Student: The target is a thioesterase family protein from a Bacteroidales bacterium: MKPSLTIDLHLEKKIKSEAKHSAMSYGSGLVDVFSTPAMVAHMEQTCNELLLEHMEETETSVGIEICVKHVKATPIGDYITCKAKITEIVKNKITFSVESYDSKGKIGEGIHKRAIINKELFLQGLKN

The starting binder is a nanobody: EVQLVESGGGLVQAGGSLRLSCVASGITVGSGWLAWYRQPPGNERDWVATIIGGSTNYADSVKGRFTVSRDNAKNTLYLQMNSLEPEDTATYYCWDIIDQIWGQGTLVTVSS

Where do they meet?

Tutor: The site includes a target helix carrying Leu121, Phe122, Gln124 and Gly125, met by the binder's Trp33, Tyr37, Trp47, Trp95 and Ile97. Nearby target strands and a loop present Ile64, Asn92, Lys93 and Ile117 to the binder's CDR3 residues Ile98, Asp99 and Gln100. Numbering runs sequentially along each chain, without an antibody scheme. All structures and outcomes come from comparing computed models of the interface, with nothing measured.

Student: What does the first step, Thr50 to Tyr in the binder's CDR2, do?

Tutor: Thr50 only grazes the target's Gly125. The mutation is predicted to weaken binding, so the starting design remains the parent sequence, the best so far and the basis for the next step. No reliable pose emerges, but a large ring may be hard to fit so near the helix.

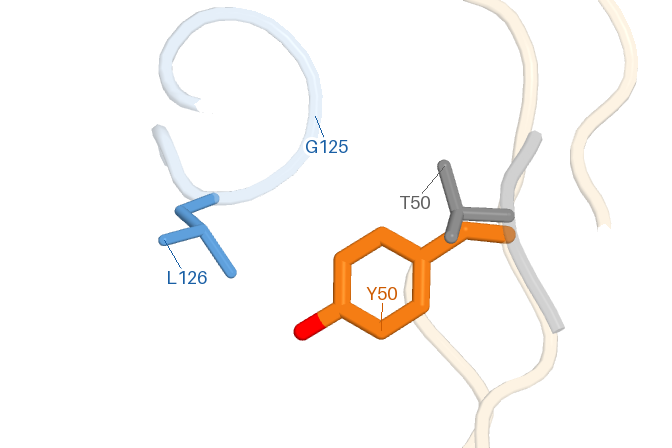
Thr50 to Tyr, with the old side chain gray, the new one orange, and target Gly125 and Leu126 blue. The close-ups each come from a single predicted structure, whose polar contacts are dashed; the description keeps to bonds found in a majority of the models.

Student: How about Trp33 to Arg with Gln100 to Val?

Tutor: Trp33, in CDR1, rests against target Val62 and Phe122. Gln100 touches target Ile117 and hydrogen-bonds to the Asn118 backbone. Predicted binding weakens, and the pair is dropped. The pose is uncertain, though arginine's charge may suit that nonpolar patch poorly.

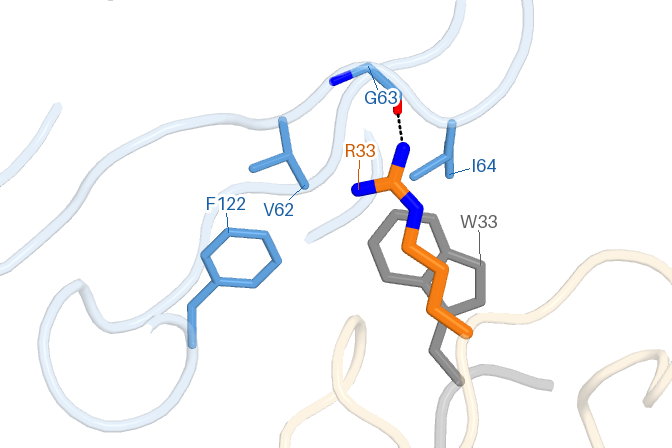
Trp33 to Arg near target Val62, Ile64 and Phe122.

Student: And Thr50 to Ile, Tyr58 to Phe and Ile97 to Leu?

Tutor: Thr50 skims target Gly125, Tyr58 in CDR2 has no consistent partner, and Ile97 leans on target Phe122. Together these are predicted to weaken binding, so none stays. Without a dependable pose, the contacts cannot say why.

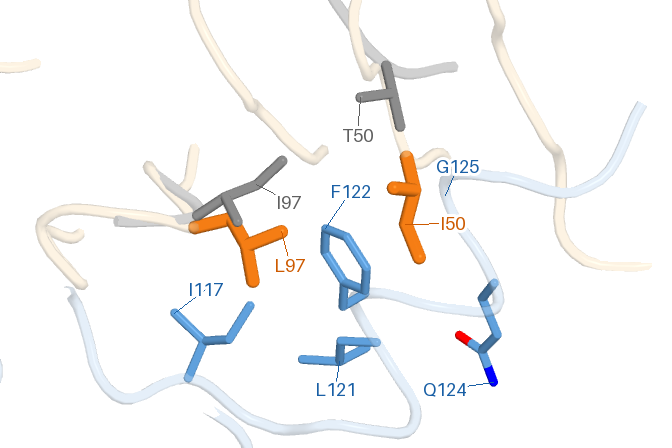
Ile97 to Leu and Thr50 to Ile, with target Leu121, Phe122 and Gly125.

Student: What about Trp33 to Met, Thr50 to Asn and Ile98 to Phe?

Tutor: Trp33 covers target Val62 and Phe122, and Thr50 lies by Gly125. Ile98 nestles among target Ile64, Lys93 and Ala115, its backbone hydrogen-bonded to Asn92. Modelled binding weakens, leaving the parent sequence in place. The binder's position is unclear; phenylalanine might crowd the space isoleucine fills, but this step cannot separate the three.

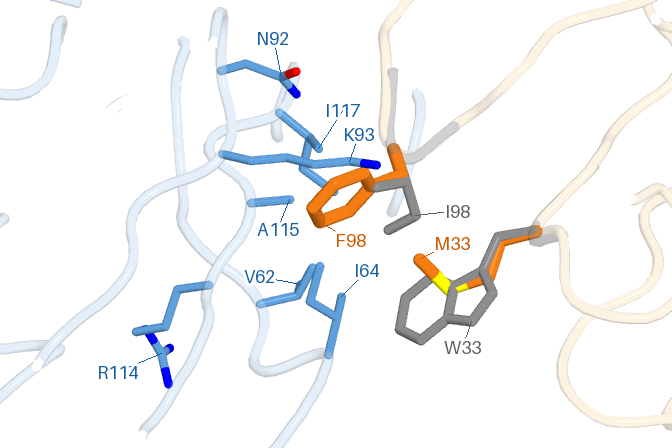
Ile98 to Phe and Trp33 to Met, overlaid on the parent sequence's pose near target Val62, Ile64 and Lys93.

Student: What happens with Ile97 to Tyr alone?

Tutor: Ile97 contacts target Phe122. This mutation is predicted to strengthen binding greatly, and it enters the parent sequence. Tyr97 reaches both Leu121 and Phe122 on the target, so its broad ring probably covers more of the helix's hydrophobic face.

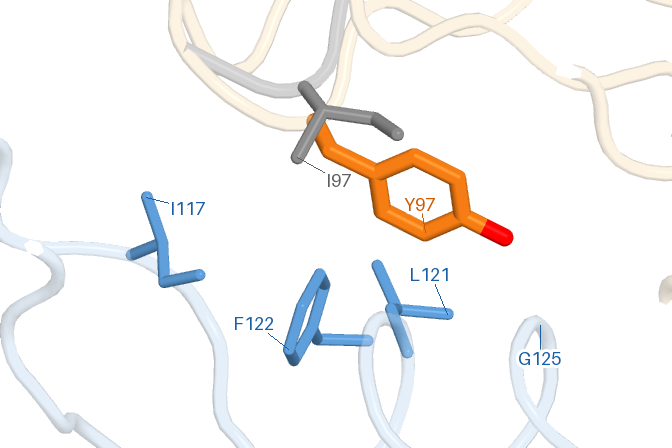
Ile97 to Tyr beside target Leu121 and Phe122.

Student: What comes of Ile52 to Val with Ile98 to Asn?

Tutor: Ile52, in CDR2, brushes target Phe122 and Leu126. Ile98 sits against target Ile64 and Lys93 and keeps its backbone bond to Asn92. Binding is predicted to weaken sharply, so both are discarded. There is no trustworthy pose, but a polar amide seems a poor substitute for isoleucine in largely nonpolar surroundings.

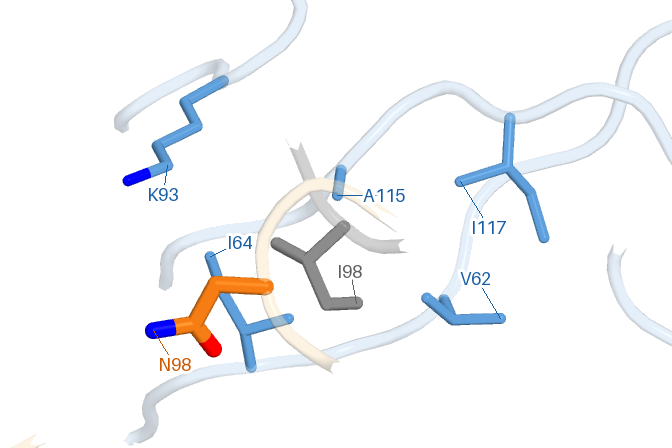
Ile98 to Asn among target Ile64, Lys93 and Ala115.

Student: And Trp95 to Tyr with Gln100 to Ile?

Tutor: Trp95, in CDR3, lies on target Leu121, while Gln100 meets Ile117 and the Asn118 backbone. The pair is predicted to strengthen binding and joins Tyr97 in the parent sequence. Tyr95 still touches Leu121. Ile100 gives up the hydrogen bond but contacts target Lys91, Asn92 and Ile117. The binder's Asp99 also gains a backbone hydrogen bond to target Lys91, and its Trp102 reaches Leu121. CDR3 may be settling more snugly, though neither mutation can take sole credit.

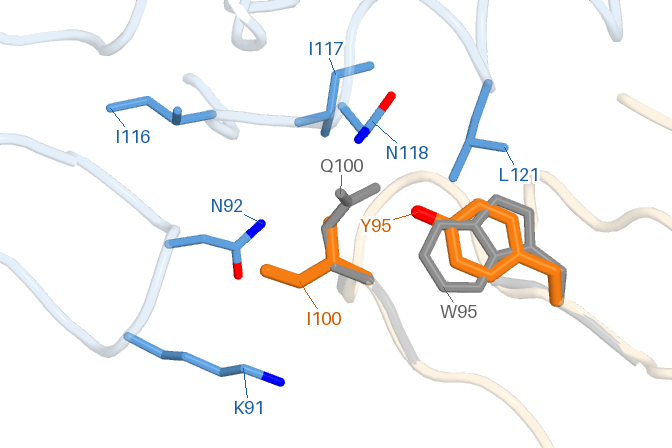
Gln100 to Ile and Trp95 to Tyr, with target Lys91, Asn92, Ile117 and Leu121.

Student: How do Ile52 to Leu, Tyr95 to Phe and Ile98 to Asn fare?

Tutor: On the target, Ile52 grazes Phe122 and Leu126, Tyr95 meets Leu121, and Ile98 contacts Ile64 and Asn92. The prediction is much weaker binding, so the parent sequence stands. No clear pose emerges. Asn98 is a suspect, having appeared in two large setbacks, but never alone.

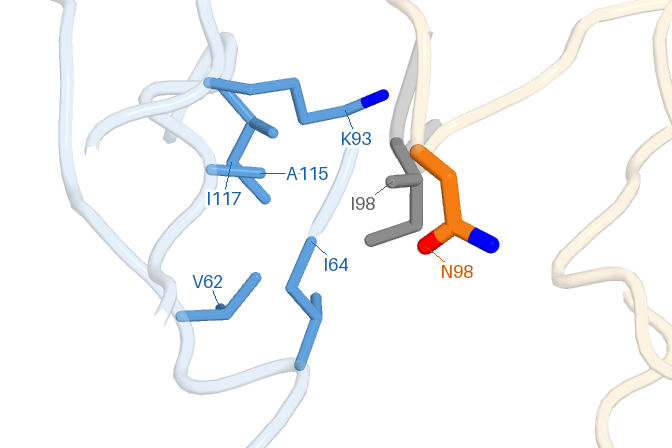
Ile98 to Asn, overlaid on the parent sequence's pose near target Ile64, Lys93 and Ala115.

Student: What about Thr50 to Gly, Ile52 to Val and Tyr97 to Ser?

Tutor: Thr50 now rests on target Gly125 and hydrogen-bonds to its backbone. Ile52 skims target Phe122 and Leu126, and Tyr97 spans Leu121 and Phe122. This step is predicted to weaken binding greatly and is set aside. The geometry is uncertain, but all three side chains shrink, plausibly leaving the helix less covered.

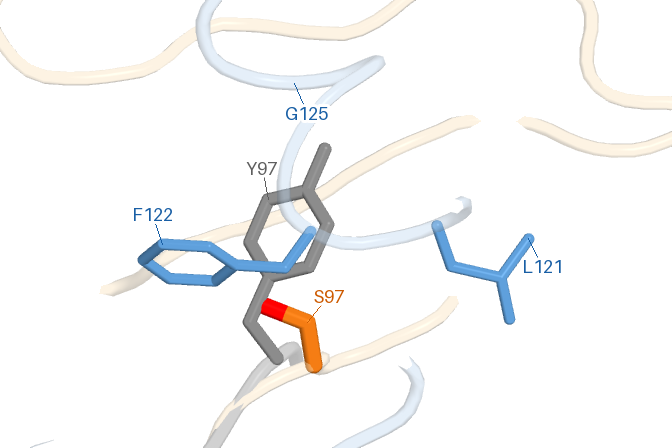
Tyr97 to Ser beside target Leu121, Phe122 and Gly125.

Student: And Trp33 to Asp, Thr50 to Gln and Tyr97 to Val?

Tutor: Their target partners are Val62 and Phe122 for Trp33, Gly125 for Thr50, and Leu121 and Phe122 for Tyr97. Computed binding weakens steeply, and nothing carries forward. With no reliable pose, I can only infer that removing two rings and putting a charge near Phe122 is costly.

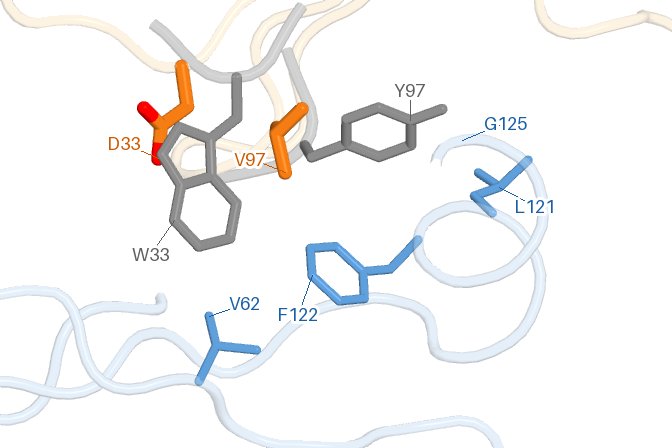
Tyr97 to Val and Trp33 to Asp, with target Val62, Leu121 and Phe122.

Student: What does Thr50 to Asp with Tyr95 to Arg do?

Tutor: Thr50 bonds to the target's Gly125 backbone, and Tyr95 presses on Leu121. A large weakening of binding is predicted, so the parent sequence is unchanged. The binder cannot be placed with confidence. Burying charges against a backbone and a leucine would probably cost hydration with little in return.

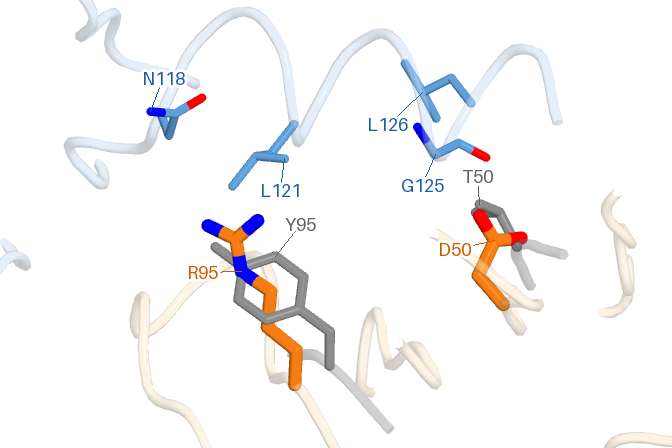
Thr50 to Asp and Tyr95 to Arg, with target Leu121 and Gly125.

Student: How about Tyr95 to Trp, Tyr97 to Gln and Ile98 to Leu?

Tutor: Both tyrosines touch target Leu121, Tyr97 also meets Phe122, and Ile98 contacts Ile64 and Asn92. These are predicted to weaken binding severely and are dropped. The pose is unresolved. Since Trp95 belongs to earlier parent sequences, suspicion falls more on the mutations at 97 and 98.

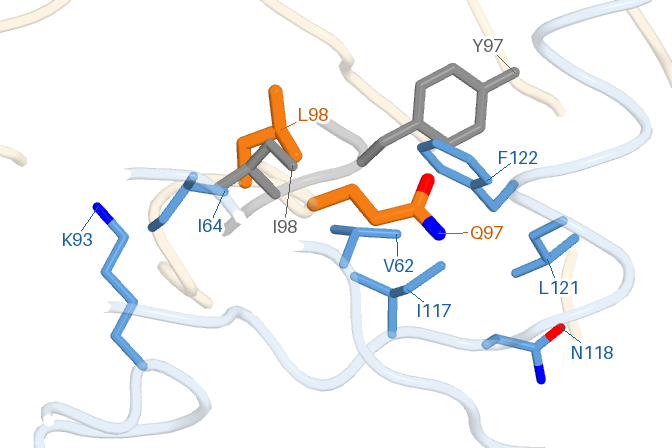
Ile98 to Leu and Tyr97 to Gln, with target Ile64, Lys93, Leu121 and Phe122.

Student: What happens with Ile52 to Met alone?

Tutor: Ile52 makes only glancing contact with target Phe122 and Leu126. Predicted binding is essentially unchanged, and the parent sequence keeps isoleucine. Met52 settles against Leu126, but the binder's Trp33 loses target Val62, so gain and loss may cancel.

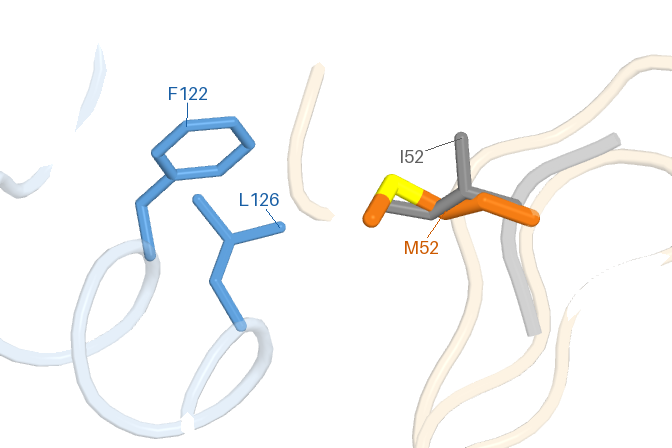
Ile52 to Met beside target Phe122 and Leu126.

Student: And Thr50 to Lys with Ile98 to Leu?

Tutor: Thr50 bonds to target Gly125, while Ile98 touches Ile64 and bonds to Asn92. The pair is predicted to weaken binding greatly, so neither is kept. Lys50 touches Gly125 and hydrogen-bonds to the target backbone at Phe122 and Gln124, and the binder's Tyr37 gains a bond to Gln124. Leu98 keeps the Asn92 bond but loses Ile64. The binder's Trp47, Ile100 and Trp102 also part from target Lys127, Lys91 and Leu121, respectively. The new hydrogen bonds apparently cannot repay such widespread loss of packing.

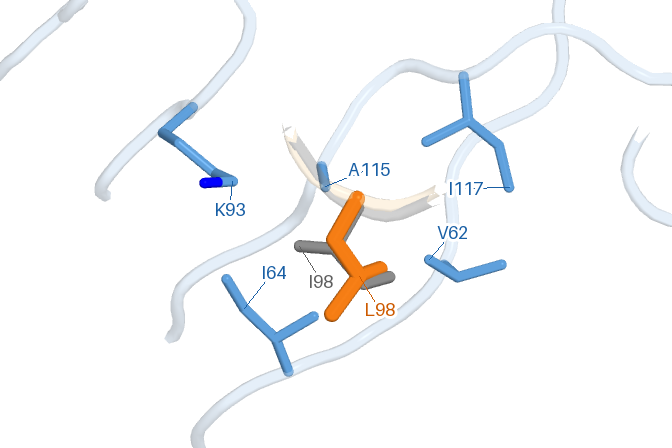
Ile98 to Leu among target Ile64, Lys93 and Ala115.

Student: What about Trp33 to Met, Thr50 to Ser and Ile52 to Met?

Tutor: On the target, Trp33 covers Val62 and Phe122, Thr50 bonds to Gly125, and Ile52 brushes Phe122 and Leu126. Binding is predicted to strengthen, and all three enter the parent sequence. Met33 retains Phe122, Ser50 preserves the hydrogen bond, and Met52 lies across Phe122, Gly125 and Leu126. The binder's Tyr37 and Asn57 gain hydrogen bonds to target Gln124 and the Gly125 backbone, respectively, and Tyr97 reaches Gly125, although Ile98 loses Ile64 and Trp102 loses Leu121. Met52 alone makes little difference, so smaller neighbours may let the helix fit more closely.

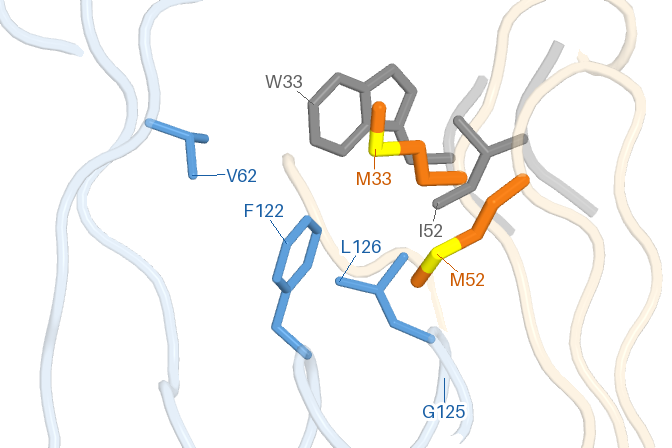
Ile52 to Met and Trp33 to Met, with target Val62, Phe122, Gly125 and Leu126.

Student: How does Tyr95 to Lys with Tyr97 to Leu fare?

Tutor: Tyr95 rests on target Leu121, and Tyr97 spans Leu121, Phe122 and Gly125. The step is predicted to weaken binding markedly, so both tyrosines stay. No dependable pose emerges, but losing two rings and adding a charge probably spoils the cover over Leu121.

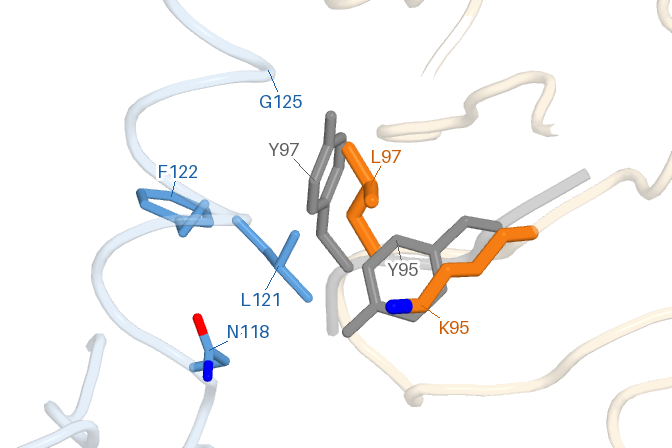
Tyr97 to Leu and Tyr95 to Lys, with target Leu121, Phe122 and Gly125.

Student: Which design comes out best overall?

Tutor: The one with Met33, Ser50, Met52, Tyr95, Tyr97 and Ile100. Its interface is modelled with confidence, and it is predicted to bind far more strongly than the start: EVQLVESGGGLVQAGGSLRLSCVASGITVGSGMLAWYRQPPGNERDWVASIMGGSTNYADSVKGRFTVSRDNAKNTLYLQMNSLEPEDTATYYCYDYIDIIWGQGTLVTVSS

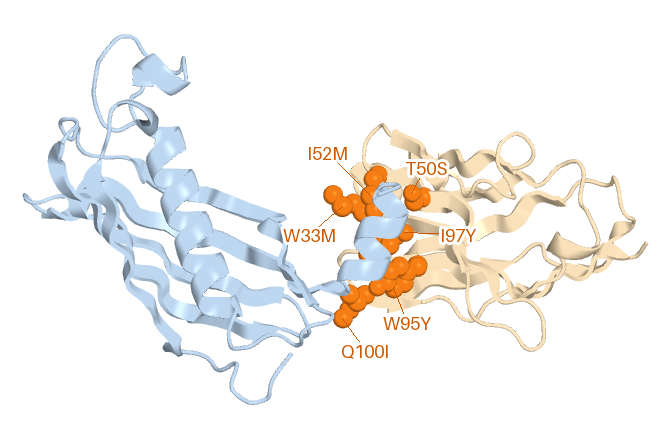
The whole final complex, with the target pale blue, the binder pale orange and side chains that differ from the start as orange spheres.

Student: So what does this target want from a binder?

Tutor: The predictions favor uncharged, largely hydrophobic cover over the target's Leu121 and Phe122. Tyrosine at binder position 97 has the clearest support, alongside an aromatic ring at 95. They also favor a small hydroxyl side chain at 50 to bond to the target's Gly125 backbone, combined with flexible methionines at 33 and 52. The binder's framework residues Tyr37 and Trp47, with Asn57 in CDR2, complete the grip on the helix.

Against the target's strands and loop, the favored binder has Ile98 bonded through its backbone to Asn92, Asp99 in a salt bridge with Lys93, and nonpolar Ile100 against Ile117. The predictions discourage tyrosine at 50 and, less certainly because those mutations come in groups, charges at 33, 50 or 95, losing the ring at 97, and replacing Ile98.